# Tuning a nanobody against an Acidobacteriota PH domain-containing protein

The target, a PH domain-containing protein from unclassified Acidobacteriota, possibly just one domain of it: MIQNDLELKCTQERIAWLESLVAQFRVSVPPENFPAMAEGYLAEIEKMHDEVMEYLKNPANQPLPAEAA

The starting nanobody: QVQLVESGGGLVQAGGSLRLSCAASERISHYYAMGWFRQAPGKEREFVAAIRILRSRTDYADSVKGRFTISRDNNKNTISLQMNSLKPEDTAVYYCAAAILSGSYDSESEYDHWGQGTQVTVSS

Folding the sequences together gives this model.
Amino acid sequence: MIQNDLELKCTQERIAWLESLVAQFRVSVPPENFPAMAEGYLAEIEKMHDEVMEYLKNPANQPLPAEAA
Amino acid sequence: QVQLVESGGGLVQAGGSLRLSCAASERISHYYAMGWFRQAPGKEREFVAAIRILRSRTDYADSVKGRFTISRDNNKNTISLQMNSLKPEDTAVYYCAAAILSGSYDSESEYDHWGQGTQVTVSS
Repeated sequence: MIQNDLELKCTQERIAWLESLVAQFRVSVPPENFPAMAEGYLAEIEKMHDEVMEYLKNPANQPLPAEAA
Repeated sequence: QVQLVESGGGLVQAGGSLRLSCAASERISHYYAMGWFRQAPGKEREFVAAIRILRSRTDYADSVKGRFTISRDNNKNTISLQMNSLKPEDTAVYYCAAAILSGSYDSESEYDHWGQGTQVTVSS
């Protein structure tokens, strides 16, 4: 589970990097081999994206008062 | 293509220490895990230690717990293995490996990139 904004940022960066690999596979891997090769990557991306969405549903824990002065 | 380069191997007497390093040619935060495996002559390659990169979670083979420490340095794109209290049975070629996707951190089949290995020899 993502625990803070730093982990969120790193997770989002890893998602983007994995997506770039799949995009490369779409060009370089024979079409008959692509589904099996990409399956694990796409599953990983989906899992991490779900973790990102779950984290983003919760507001940041902010101390009071905000901008009182 | 990703490259992993090990360094720090050599000859050491029993009870001594060595520090192995592994430099990656790209950001290690891209990987789910990095780790160390070793292979002694006539034996299967075996898991030694792994670190899960995003959360810095470490795992060790029972045979090395308490003696070896895996660590990472994001600024240098490296992982290291500090090996203390070395024994002759630690003699092996040590390999650095990286796993792109989540999986069993102690299974070599889960690792996608491998270094060439560095020899560690522990004399009694």

The site is mostly helical, with target C10, E13, R14 and W17 on one stretch and G40, Y41 and E44 on another. Numbering runs sequentially along each chain, not by an antibody scheme. Changed residues are always the binder's, and the residues they touch are the target's. Each variant is compared with the parent sequence, the best design so far. All structures and binding effects are model predictions, and experiments might show otherwise.

## CDR3 and target E44

S102, in CDR3, hydrogen-bonds to E44 through both backbone and side chain. Would S102→H make the binder better? Probably not; it looks unchanged, so the parent stays. Histidine only grazes E44, but new contacts elsewhere, including binder S29 with target C10 and E13, may compensate.

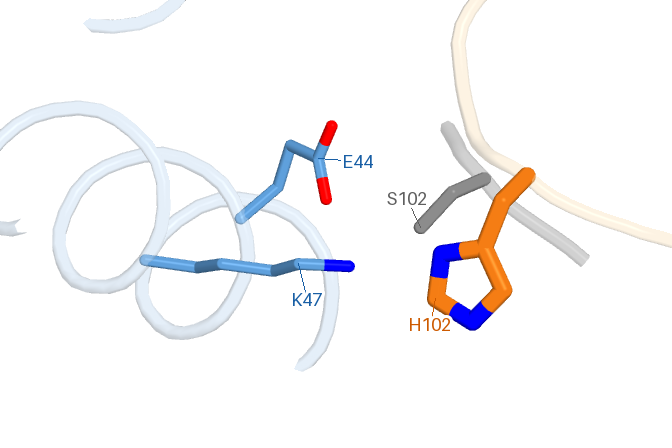
S102→H near target E44 and K47, with the old side chain gray, the new one orange and target residues blue. Each close-up shows one of several predicted models, with close polar atoms joined by dashes; a bond that most other predictions lack is treated as absent in the text.

Neighbouring L101 rests against L18, G40, Y41 and E44. Can I order L101→V without worrying about losing binding? Yes, predicted binding holds steady, though the parent keeps leucine. The shorter valine reaches only Y41 and E44, which apparently suffices.

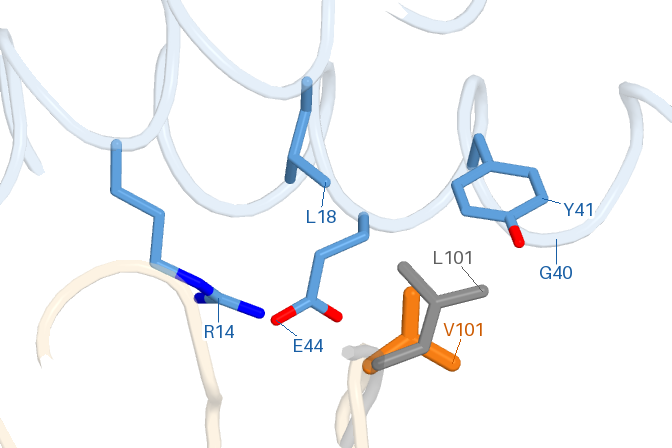
L101→V beside target L18, G40, Y41 and E44.

R55, in CDR2, leans on M1, while L101 covers the Y41 patch. Is the variant with R55→Q and L101→R a stronger binder than the parent, or a weaker one? A far weaker one, by prediction. No reliable pose emerges. A charge on that largely nonpolar patch could be costly, but either change may be responsible.

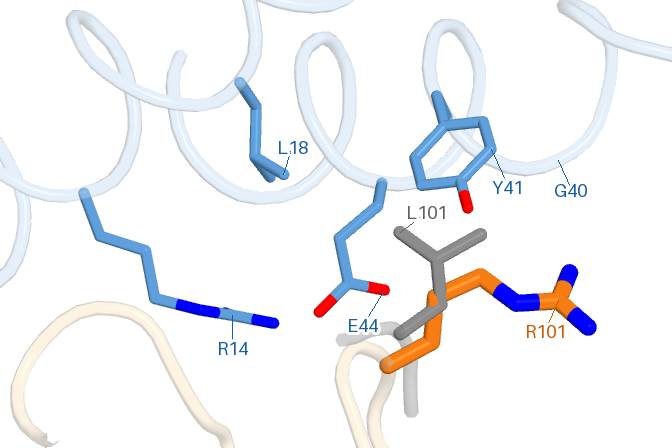
L101→R beside target L18, G40, Y41 and E44.

## CDR1 and the helix bearing target W17

In CDR1, E26 brushes W17, while H30 packs against it and bonds to R14 through its backbone. Is E26→D with H30→A likely to harm binding? Yes, likely very harmful. The complex cannot be modelled with confidence. Alanine leaves no ring to cover W17, a plausible but unisolated cause.

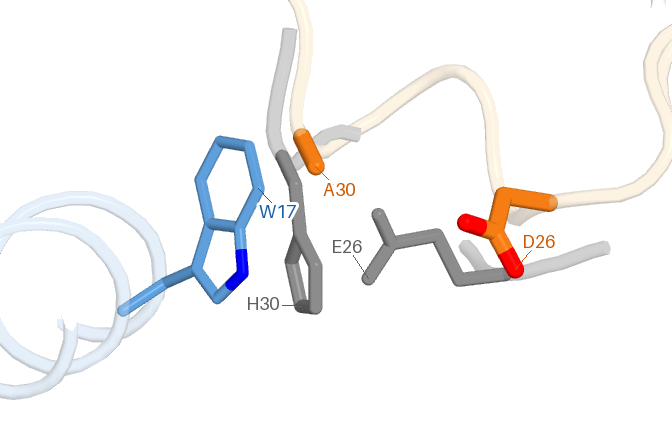
H30→A and E26→D near target W17.

R27, in CDR1, forms a salt bridge with E13, and R55 touches M1. Would R27→G with R55→K help or hurt? Hurt, the prediction says. The pose is again uncertain, so losing the salt bridge is only a possible explanation.

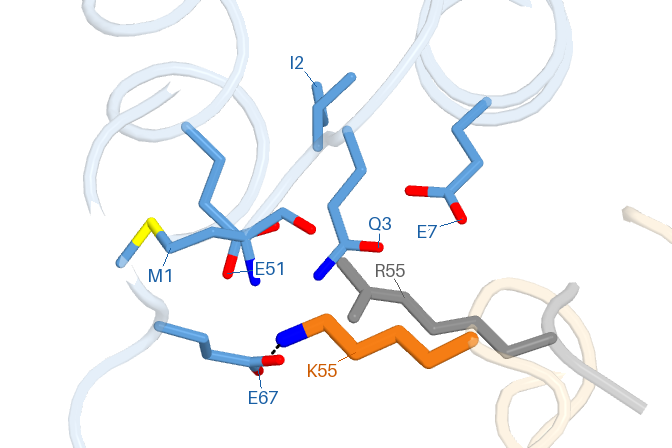
R55→K near target M1, Q3, E7, E51 and E67.

Consider S29→Y, at a CDR1 serine that hardly reaches R14. Does it raise, lower or preserve binding? It raises predicted binding, and this variant becomes the parent. The tyrosine packs against C10, probably covering surface that serine leaves open.

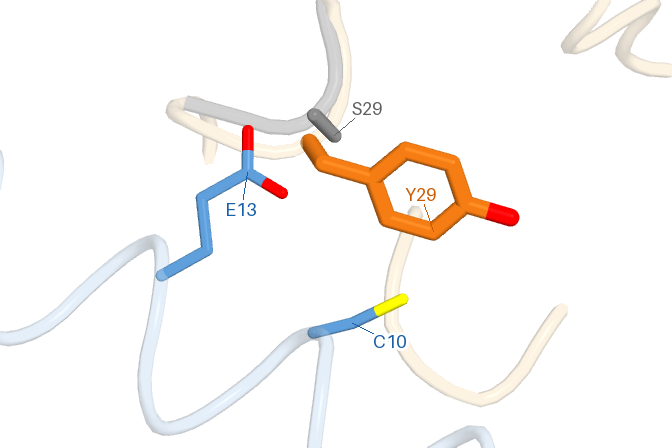
S29→Y beside target C10 and E13.

H30 now hydrogen-bonds to E13 besides touching R14 and W17, and L101 lies on G40, Y41 and E44. Would H30→Y with L101→E make the binder better? Probably not; it looks worse. Tyrosine keeps R14 and W17 but loses E13. Glutamate holds only Y41, and binder S102 loses its backbone bond to E44. Repulsion between the new acid and target E44 may contribute.

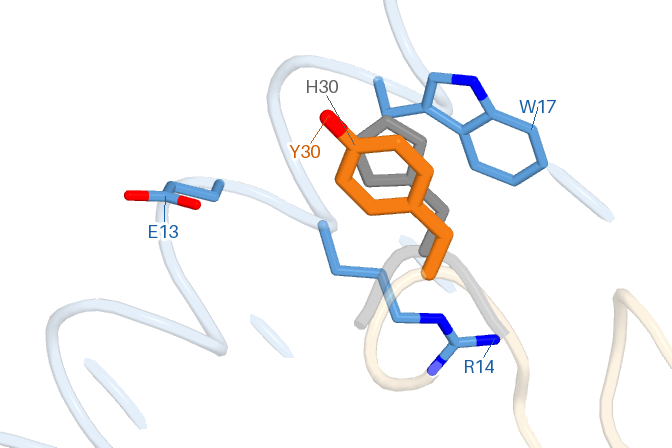
H30→Y beside target E13, R14 and W17.

Y29 sits on C10, and L101 on the Y41 patch. Can I order Y29→W with L101→F without risking binding? No, binding likely drops. Tryptophan adds packing and a hydrogen bond with E13, but phenylalanine loses E44 and binder I100 slips off W17. The ring at 101 may be too bulky.

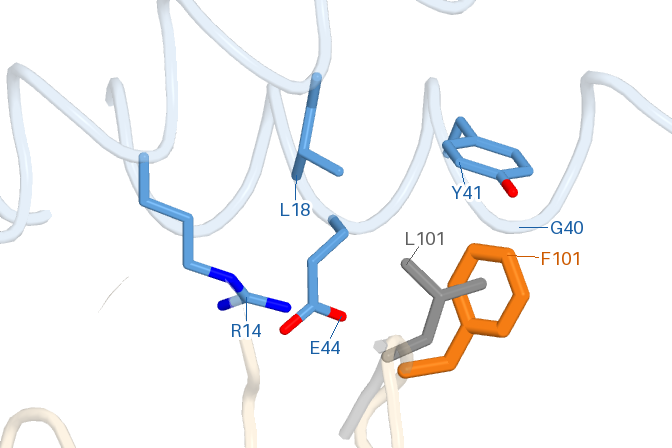
L101→F beside target R14, G40, Y41 and E44.

Y29 touches C10, while Y32, also in CDR1, skims R14 and E44. Do Y29→H and Y32→M give a stronger binder or a weaker one? Neither; predicted binding is equivalent, and the parent stays. Histidine keeps C10 and bonds to E13, while methionine remains peripheral. Binder S102 loses its bonds to E44, perhaps cancelling any gain.

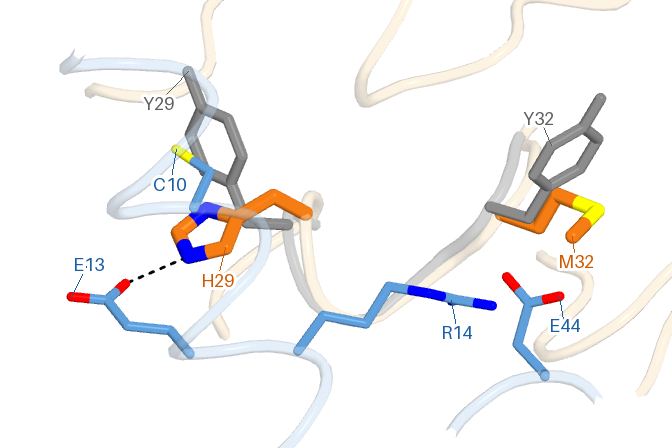
Y29→H and Y32→M near target C10, E13, R14 and E44.

## Across the target's C10, W17 and Y41 surfaces

L54, in CDR2, packs against C10 and T11, and S102 bonds to E44. Is L54→I with S102→L likely to be harmful? No, likely neutral, and neither is kept. Isoleucine touches E7, C10 and R14, while leucine finds no lasting partner. The serine's bonds again appear dispensable.

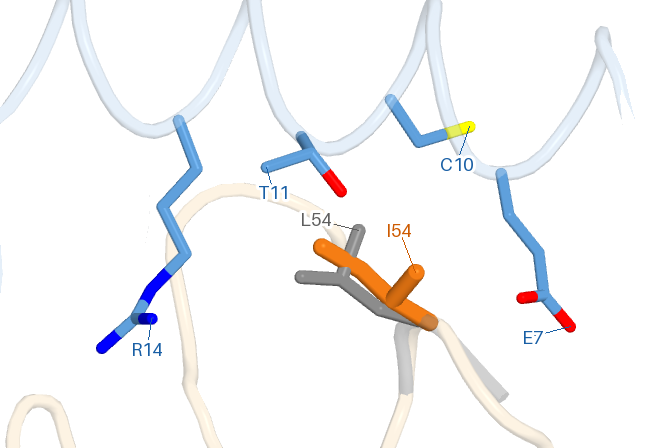
L54→I among target E7, C10, T11 and R14.

H30 contacts E13, R14 and W17, whereas its CDR1 neighbour Y31 only grazes R14. Would H30→Y with Y31→F help or hurt? They are predicted to help, and both join the parent sequence. Y30 packs on E13 and W17 and keeps the backbone bond to R14, while F31 settles against W17. Fuller aromatic cover of the tryptophan may explain the pair's gain.

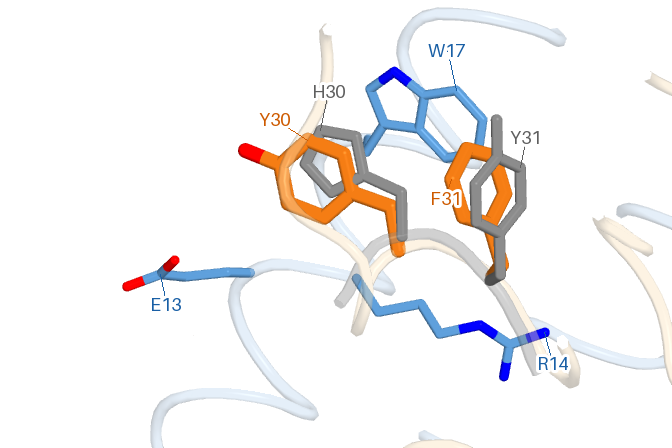
H30→Y and Y31→F beside target E13, R14 and W17.

Consider L101→R alone, replacing the leucine on G40, Y41 and E44. Does it raise, lower or preserve binding? It lowers predicted binding sharply. Arginine touches G40 and Y41 but forms no salt bridge with E44. Its long, charged side chain seems ill suited here, which could also explain the earlier loss alongside R55→Q.

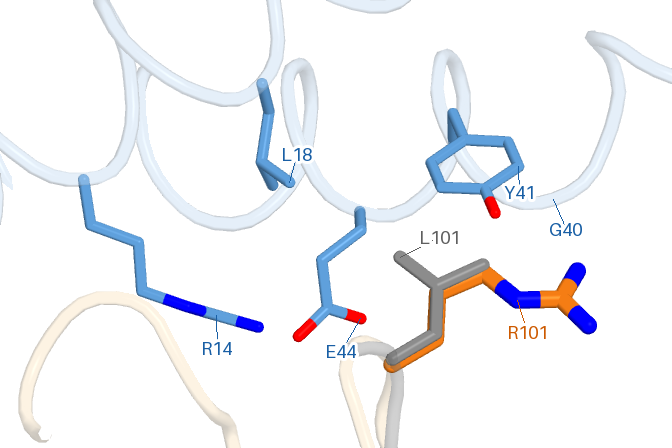
L101→R beside target R14, G40, Y41 and E44.

Y30 covers E13 and W17, while I100, in CDR3, packs against W17, L21 and Y41 and bonds to R14 through its backbone. Would Y30→H with I100→V make the binder better? Probably not; it looks worse. Histidine gives up E13, and valine loses L21 and Y41. Both smaller residues presumably bury less surface.

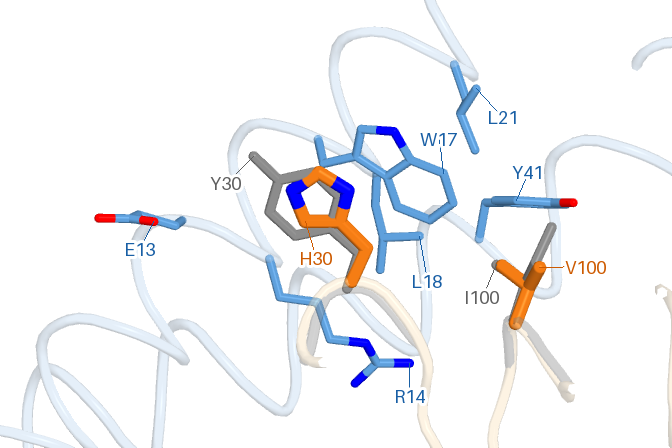
I100→V and Y30→H near target E13, W17, L21 and Y41.

Y29 now spans C10 and E13, hydrogen-bonding to the latter, and F31 lies on W17. Can I order Y29→V with F31→Y and keep binding intact? No, it likely falls. Valine reaches only C10, tyrosine scarcely meets W17, and binder Y30 leaves E13. CDR1 appears to loosen its hold on the helix.

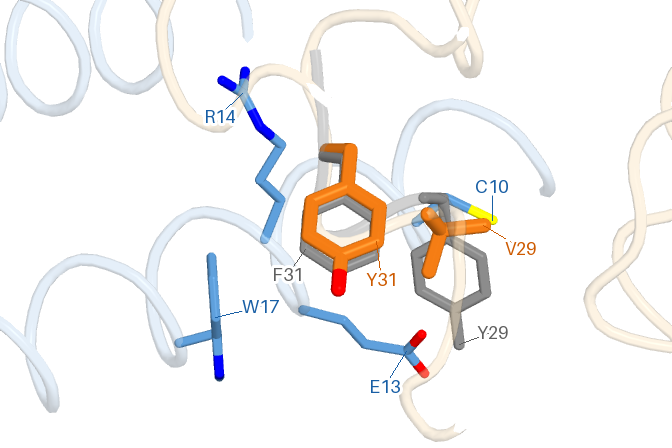
Y29→V and F31→Y near target C10, E13, R14 and W17.

L54 touches C10, and I100 bridges W17, L21 and Y41. Is the variant with L54→F and I100→L stronger or weaker? Weaker, as modelled. Phenylalanine gains no new partner, and leucine loses L21. Isoleucine's branching may fit this spot better, though the changes are not separated.

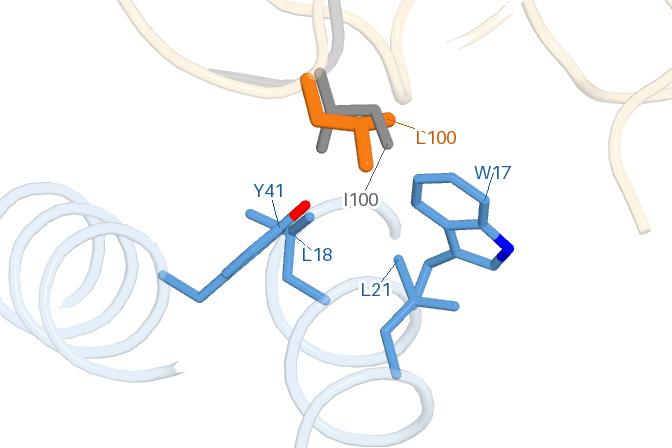
I100→L among target W17, L18, L21 and Y41.

Y30 and F31 both press on W17, and Y30 also on E13. Is Y30→K with F31→Y likely to be harmful? Yes, likely severely so. Lysine keeps R14 and W17 but does not pair with E13, tyrosine leaves W17, and binder I100 loses Y41. Thinner aromatic packing is a plausible cause.

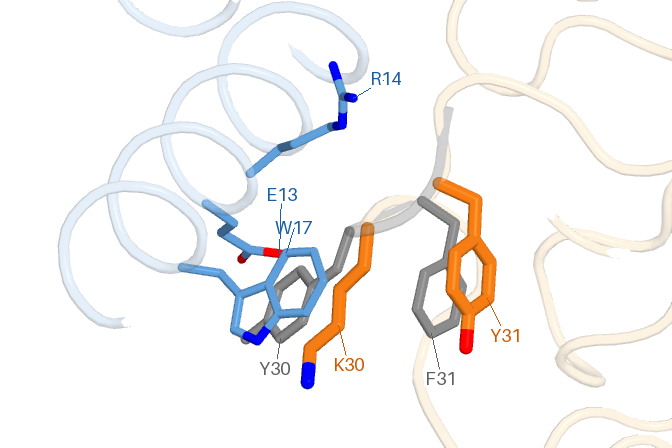
Y30→K and F31→Y beside target E13, R14 and W17.

## CDR2, CDR3 and the edges of the site

Neither S56, in CDR2, nor Y105, in CDR3, makes lasting contact with the target. Would S56→G with Y105→P help or hurt? Help, by prediction, and both are carried forward. The new residues also stay clear of the target, so their contacts cannot explain this. Flexible glycine and rigid proline may reshape the loops: binder L54 gains E7, and S102 regains its backbone bond to E44.

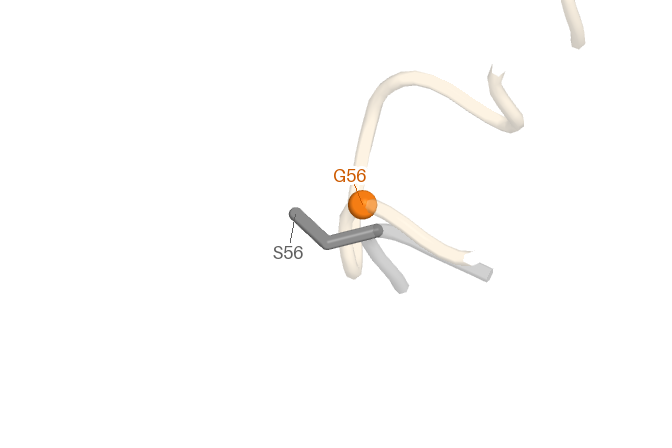
S56→G, with no target residue close enough to draw.

Consider Y29→M with L101→Y, where Y29 holds C10 and E13, and L101 meets L18, G40, Y41 and E44. Do they raise, lower or preserve binding? They greatly lower computed binding. Methionine loses E13 and tyrosine loses L18. Removing the ring at 29, crowding position 101, or both could be responsible.

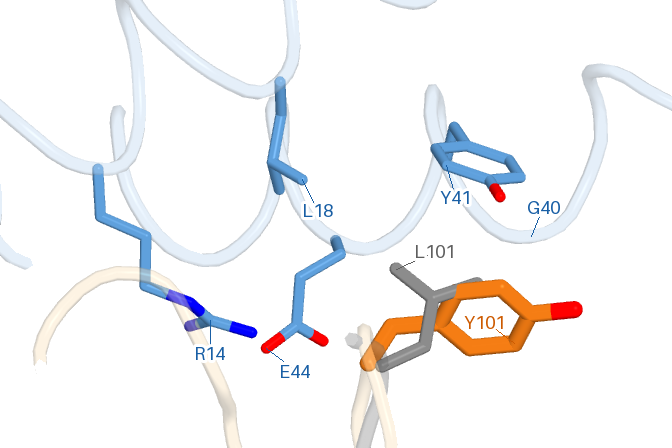
L101→Y beside target L18, G40, Y41 and E44.

Y32 merely brushes R14, while R55 now forms salt bridges with E7 and E67 and bonds to the M1 backbone. Would Y32→G with R55→L make the binder better? Probably not; it looks far worse. Leucine cannot pair with those acids and only grazes M1. Glycine stays marginal at R14 but may also unsettle CDR1.

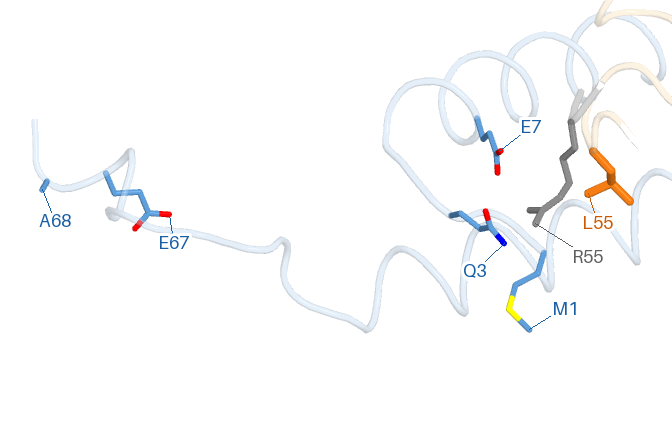
R55→L near target M1, Q3, E7 and E67.

## What this target wants

The best design carries S29→Y, H30→Y, Y31→F, S56→G and Y105→P. It has a confidently modelled interface and is predicted to bind far better than the start.

Its sequence: QVQLVESGGGLVQAGGSLRLSCAASERIYYFYAMGWFRQAPGKEREFVAAIRILRGRTDYADSVKGRFTISRDNNKNTISLQMNSLKPEDTAVYYCAAAILSGSPDSESEYDHWGQGTQVTVSS

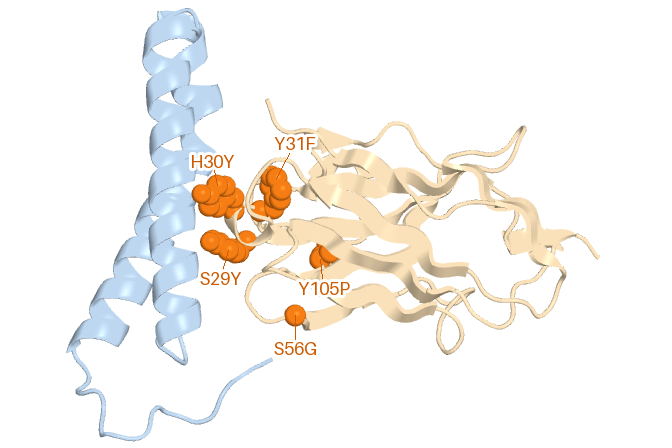
The final complex, target pale blue and binder pale orange, with side chains that differ from the start as orange spheres.

The predictions favor an aromatic CDR1. Binder Y29 covers target C10 and E13, Y30 spans E13 and W17, and F31 adds to W17. In CDR3 they favor isoleucine at 100, against target W17 and L21, and a modest aliphatic residue at 101, leucine or valine, against Y41 and E44. Backbone bonds from binder positions 30 and 100 to target R14 persist throughout the modelled poses.

In CDR2, arginine at 55 suits the target's acidic E7 and E67, with leucine or isoleucine beside it at 54. Binder position 102 is tolerant, and G56 and P105 are favored as a pair, apparently indirectly.

The clearest thing to avoid is arginine at 101. On evidence from paired changes only, the predictions also disfavor an acid or a ring at 101, non-aromatic residues at 29 or 30, a return to tyrosine at 31, and replacing I100 or R55.